Interviewer: A tyrosine sits midway along a loop of our target, the HEPN AbiU2-like domain-containing protein from an unclassified Thermococcus.

The target sequence is: MIVEKQLLRMYIYELHLQARFAQYAYNQMIRSLCGLLNLSPQDDSALKETLRLEVFYNAHSFLTHVANISKILAPDKGRKRKEILEELGLLEKELEIHKARRLRNHLEHYDERLEKWFGESKAHNYADMNIMPRSAIVGIDPKDFLRNLDPETLHFMFQAEDYDLQKLKAEVDLIKERCEAWFYREDTKWIAR

The starting 63-residue minibinder is: MFEEMAERVREVFEKHGMEPDIKKLDDDTAIVEYGNTLYVSVEVEYLEEALESLEKILERLSR

What kind of evidence do we have?

Designer: Every structure and outcome here is a computed prediction, with no lab measurement behind it.

Interviewer: The starting binder has no reliable placement on the target. With leucine in place of its Glu43 and alanine in place of Leu61, is it predicted to bind more strongly?

Designer: Yes, far more strongly in the prediction, and it becomes the running best. Leu43, on the third strand, grazes target His124, while Ala61, on the second helix, grazes target Met132 and Ala136. Such light contacts don't explain the gain.

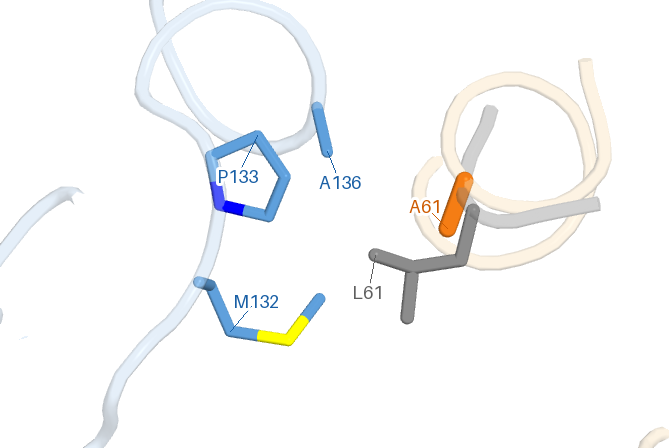
Alanine in place of Leu61 near target Met132, Pro133 and Ala136, with the old side chain gray, the new one orange and target residues blue. Throughout, dashed lines are the polar contacts of just the one model drawn; some don't hold up in repeat predictions, and the text doesn't count them.

Interviewer: Binder Ser41 pairs backbone to backbone with that loop tyrosine, target Tyr126. Judge isoleucine in its place: does binding drop?

Designer: Yes, predicted binding drops, so serine stays. Isoleucine keeps the hydrogen bond and rests against Tyr126, and binder Val40 gains contact with target Ala127, which leaves the loss unexplained.

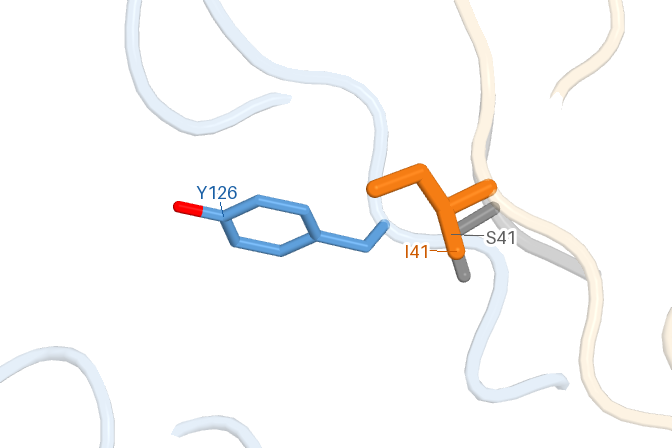
Isoleucine in place of Ser41, beside target Tyr126.

Interviewer: On the same strand, Tyr39 leans on target Arg52, and its backbone bonds to target Asn130. With arginine in its place, does the binder hold on any differently?

Designer: Yes, it is expected to hold on better, and the mutation is kept. Both contacts survive, and a salt bridge forms with target Glu49. That attraction probably outweighs the repulsion from Arg52.

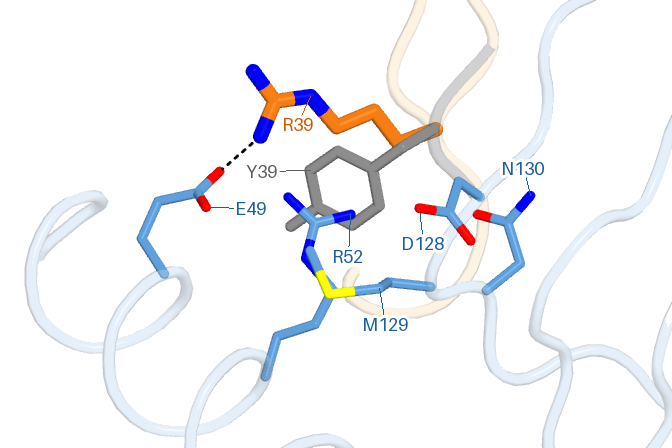
Arginine in place of Tyr39, with target Glu49, Arg52 and Asn130.

Interviewer: Lys56, on the binder's second helix, lies against target Ile140. True or false: glutamate in its place weakens binding.

Designer: True, it is predicted to weaken, so lysine stays. Glutamate still touches Ile140. Its negative charge may be unwelcome near target Asp141, though the contacts don't establish that.

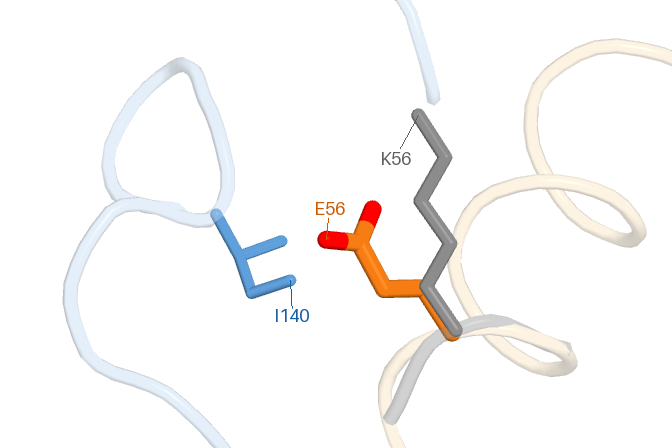
Glutamate in place of Lys56, beside target Ile140.

Interviewer: What about tyrosine in place of Val40, a strand residue touching target Asn125? Worth it?

Designer: Probably not; binding is predicted to fall sharply, and valine stays. The binder no longer docks convincingly, perhaps because the ring is too bulky to fit against the target loop.

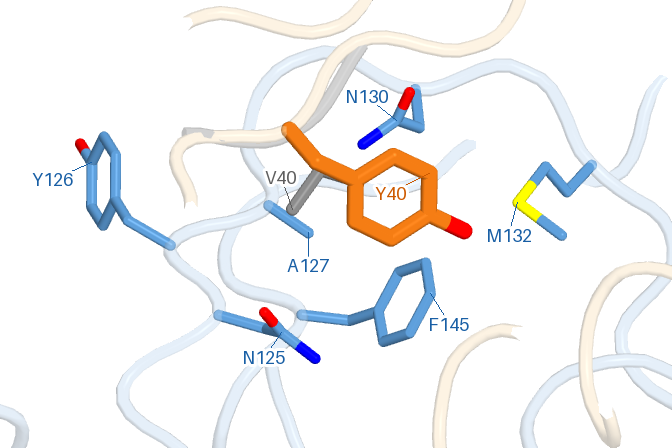
Tyrosine in place of Val40, with target Asn125, Ala127 and Phe145.

Interviewer: Tyr46, in a binder loop, rests on target His124. Is threonine in its place predicted to bind more strongly?

Designer: No, modelled binding is much weaker, so tyrosine stays. Threonine hydrogen-bonds to the backbone of target Ala123 but gives up the His124 contact. A broad ring seems to cover that histidine in a way a short polar side chain cannot.

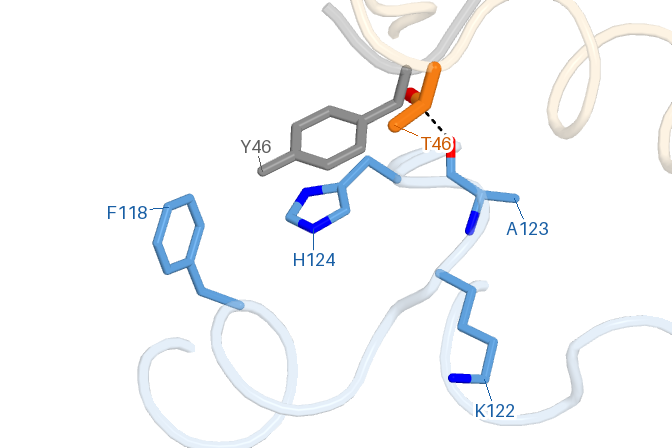
Threonine in place of Tyr46, near target Ala123 and His124.

Interviewer: This step puts tryptophan in place of binder Asn36, glutamine in place of Arg39, leucine in place of Glu49 and threonine in place of Ser53. Asn36, in a loop, hydrogen-bonds to target Lys48 and the backbones of target Leu36 and Leu39. Arg39 has its salt bridge. On the helix, the binder's own Glu49 touches target Ala123, and Ser53 bonds to target Asp141. Judge the variant: does binding drop?

Designer: Yes, predicted binding drops steeply, and none of the four is kept. No dependable complex emerges. Losing several polar contacts could explain it, but no single mutation can be blamed.

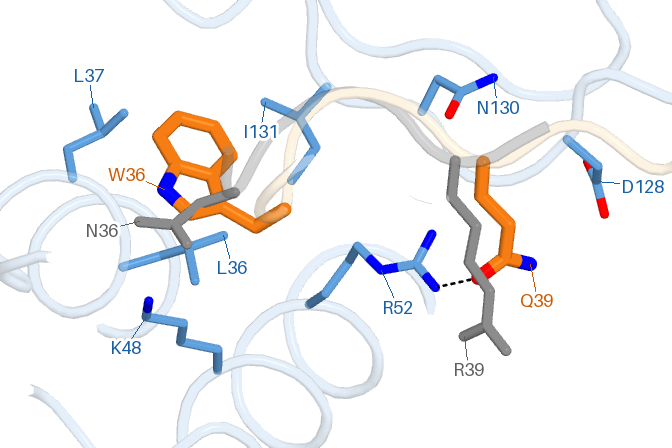
Tryptophan in place of Asn36 and glutamine in place of Arg39, near target Leu36, Lys48 and Arg52.

Interviewer: Binder Thr37 touches target Ile131 and pairs with its backbone. Binder Arg60 bonds to the backbones of target Ser135 and Val138 while lying across Ala136 and Ile140. With leucine in place of Thr37 and valine in place of Arg60, is the hold any different?

Designer: Yes, it is predicted to lose much of its hold, so both are discarded. Its placement becomes uncertain. Valine cannot supply arginine's side-chain hydrogen bonds, and leucine may suit the strand less than threonine, so either could contribute.

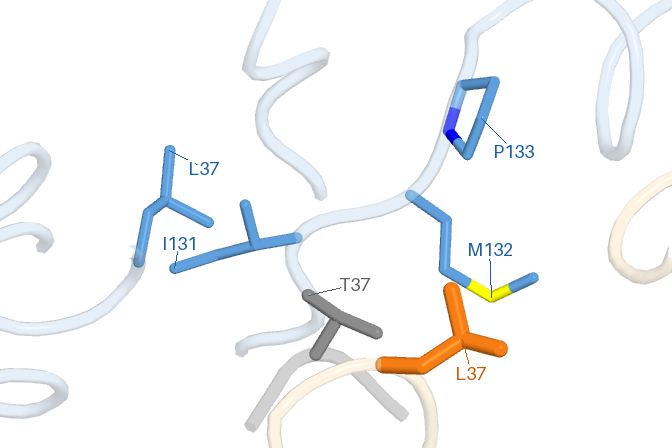
Leucine in place of Thr37, with target Leu37, Ile131 and Pro133.

Interviewer: True or false: lysine in place of Arg39, the partner of target Glu49, makes a weaker binder.

Designer: False; predicted binding barely shifts, and the running best keeps arginine. Lysine preserves the salt bridge and backbone bond without leaning on target Arg52, while binder Glu33 and Gly35 pick up target Lys48. The positive charge looks like the useful feature.

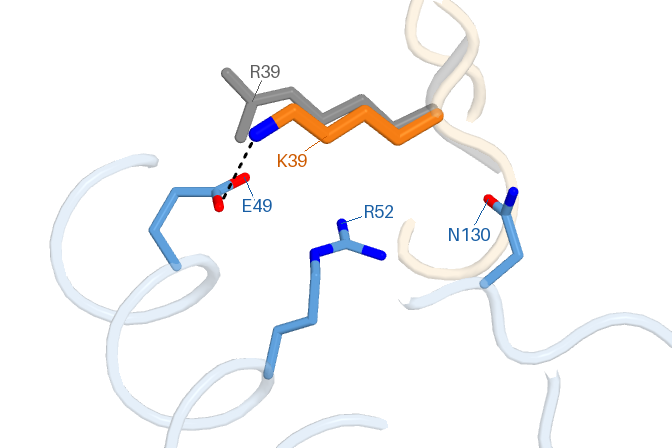
Lysine in place of Arg39, with target Glu49, Arg52 and Asn130.

Interviewer: On the binder's strand, Leu38 touches target Met132 and Phe145; on its helix, Ile57 touches target Ile140 and Phe145. Phenylalanine in place of Leu38 and arginine in place of Ile57: worth it?

Designer: Probably not; a large fall in binding is predicted, and neither is kept. The binder finds no clear position. A charge in that hydrophobic patch is a plausible cause, but this step cannot separate the two mutations.

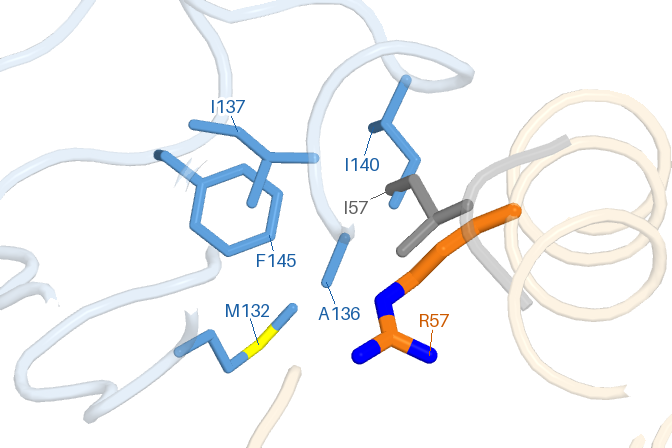
Arginine in place of Ile57, near target Met132, Ile140 and Phe145.

Interviewer: Now phenylalanine in place of Leu38 comes with leucine in place of Ala61, which only brushes target Met132 and Ala136. Is this variant predicted to bind more strongly?

Designer: Yes, computed binding is stronger, and both carry forward. Phe38 keeps the contacts with target Met132 and Phe145, the restored Leu61 settles against target Met132, Pro133 and Ala136, and binder Val40 reaches target Ala127. Together, the larger side chains probably fill the patch better.

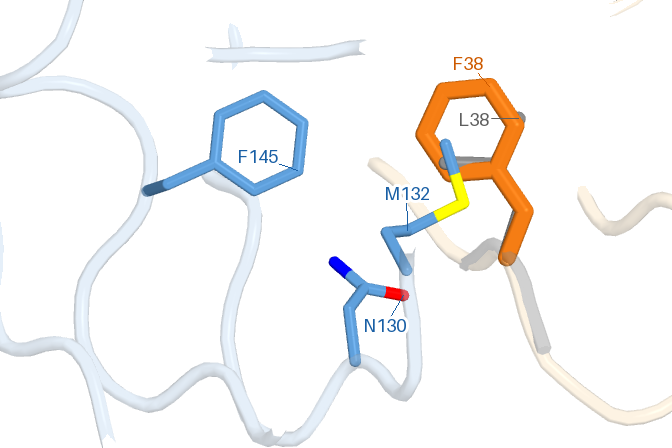
Phenylalanine in place of Leu38, with target Asn130, Met132 and Phe145.

Interviewer: Judge arginine in place of Ile57 alone, where isoleucine still meets target Ile140 and Phe145. Does binding drop?

Designer: Yes, it drops heavily in the prediction, so isoleucine stays. Arginine touches target Met132, Val138 and Ile140 and bonds to the backbone of Ala136. But neither it nor binder Phe38 now meets target Phe145, and hydrogen bonds to target Asn125 and Asp141 vanish. Despite some new contacts elsewhere, the long charged side chain seems to disrupt the hydrophobic core.

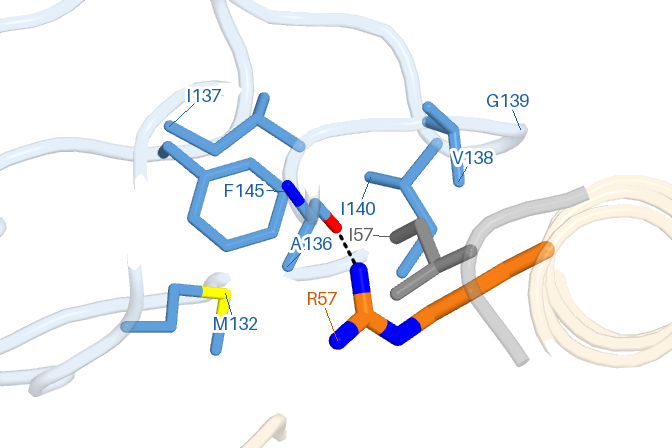
Arginine in place of Ile57, with target Ala136, Val138, Ile140 and Phe145.

Interviewer: Next the binder gets serine in place of Asp26, isoleucine in place of Ser41, arginine in place of Glu49 and serine in place of Ala50. Asp26, on the first strand, has no lasting target contact. Ser41 pairs with target Tyr126, Glu49 touches target Lys122 and Ala123, and Ala50's backbone bonds to target Asn125. Does it hold on any differently?

Designer: Yes, it is predicted to hold on better, and all four join the running best. The earlier contacts persist, Ser50 adds a hydrogen bond to Asn125, and Ile41 lies against Tyr126. The extra bond may help, but the credit belongs to the set, especially as Ile41 alone fares worse in the earlier design.

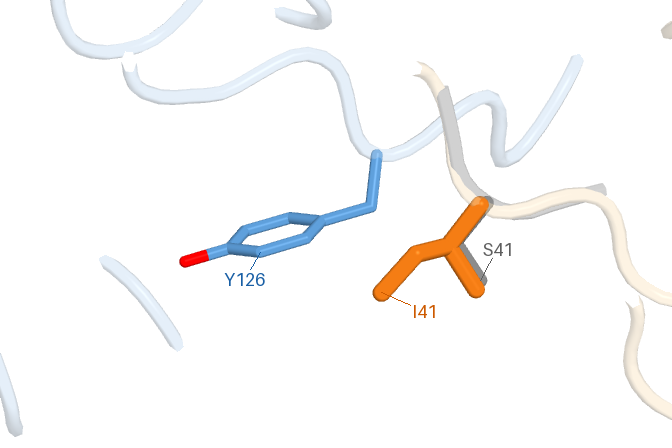
Isoleucine in place of Ser41, next to target Tyr126.

Interviewer: Binder Arg60 still bonds to target Ser135 and Val138 and covers Ala136 and Ile140. True or false: asparagine in its place weakens binding.

Designer: True, modelled binding weakens, and arginine stays. Asparagine bonds to the backbones of Ala136 and Val138 but loses Ser135 and Ile140, probably for lack of reach. Links from binder Glu33 to target Lys48 and from binder Ser53 to target Asp141 also go.

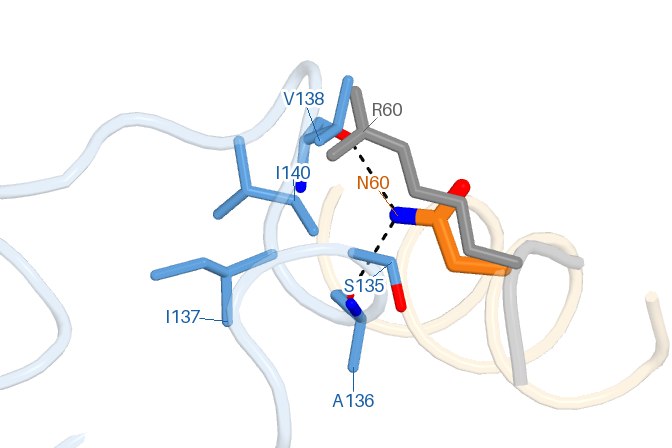
Asparagine in place of Arg60, with target Ser135, Ala136, Val138 and Ile140.

Interviewer: Consider methionine in place of Ile41, which sits against target Tyr126, and asparagine in place of Leu54, a helix residue skimming target Asn125. Worth it?

Designer: Probably not; binding is expected to fall a long way, and both are dropped. There is no trustworthy docking to inspect. Leu54 may support the binder's own fold, but its effect isn't isolated.

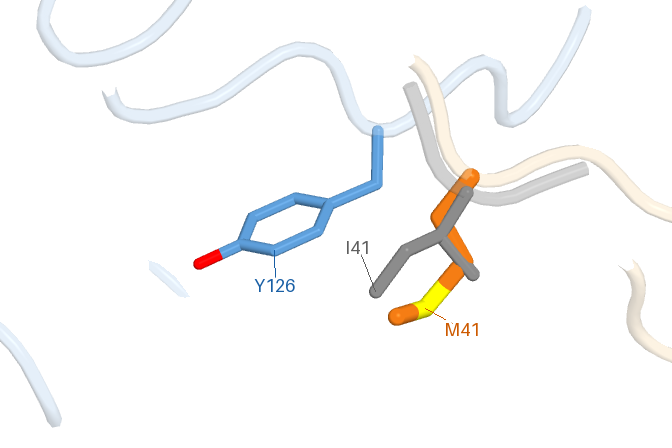
Methionine in place of Ile41, beside target Tyr126.

Interviewer: Which design is best overall?

Designer: The one that gains Ser26, Phe38, Arg39, Ile41, Leu43, Arg49 and Ser50. Its interface is confidently modelled, and its predicted binding is far better than the start's.

Its sequence is: MFEEMAERVREVFEKHGMEPDIKKLSDDTAIVEYGNTFRVIVLVEYLERSLESLEKILERLSR

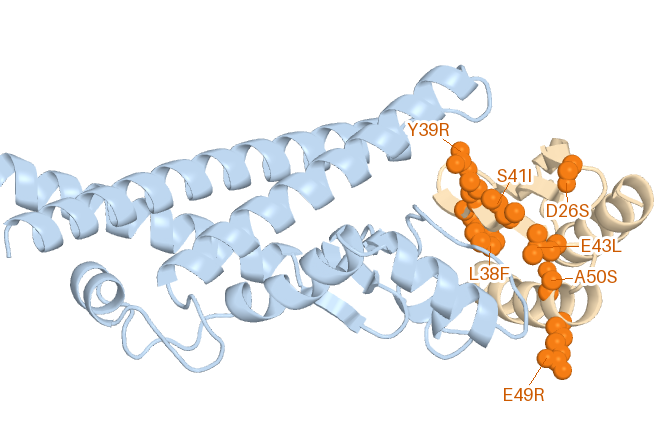
The final complex, with the target pale blue, the binder pale orange and side chains that differ from the start as orange spheres.

Interviewer: What does this target want from a binder?

Designer: The predictions favor a strand whose positions 37 and 41 pair with the backbones of target Ile131 and Tyr126. Beside it, hydrophobic side chains at binder positions 38, 57 and 61 cover target Met132, Ala136, Ile140 and Phe145. They also favor a positive charge at 39 for target Glu49, an aromatic ring at 46 for target His124, and arginine's reach at 60. Binder Asn36, Ser50 and Ser53 supply hydrogen bonds, though their individual worth is untested. The predictions argue against a bulky ring at 40, a short polar residue at 46 or 60, glutamate at 56 and arginine at 57.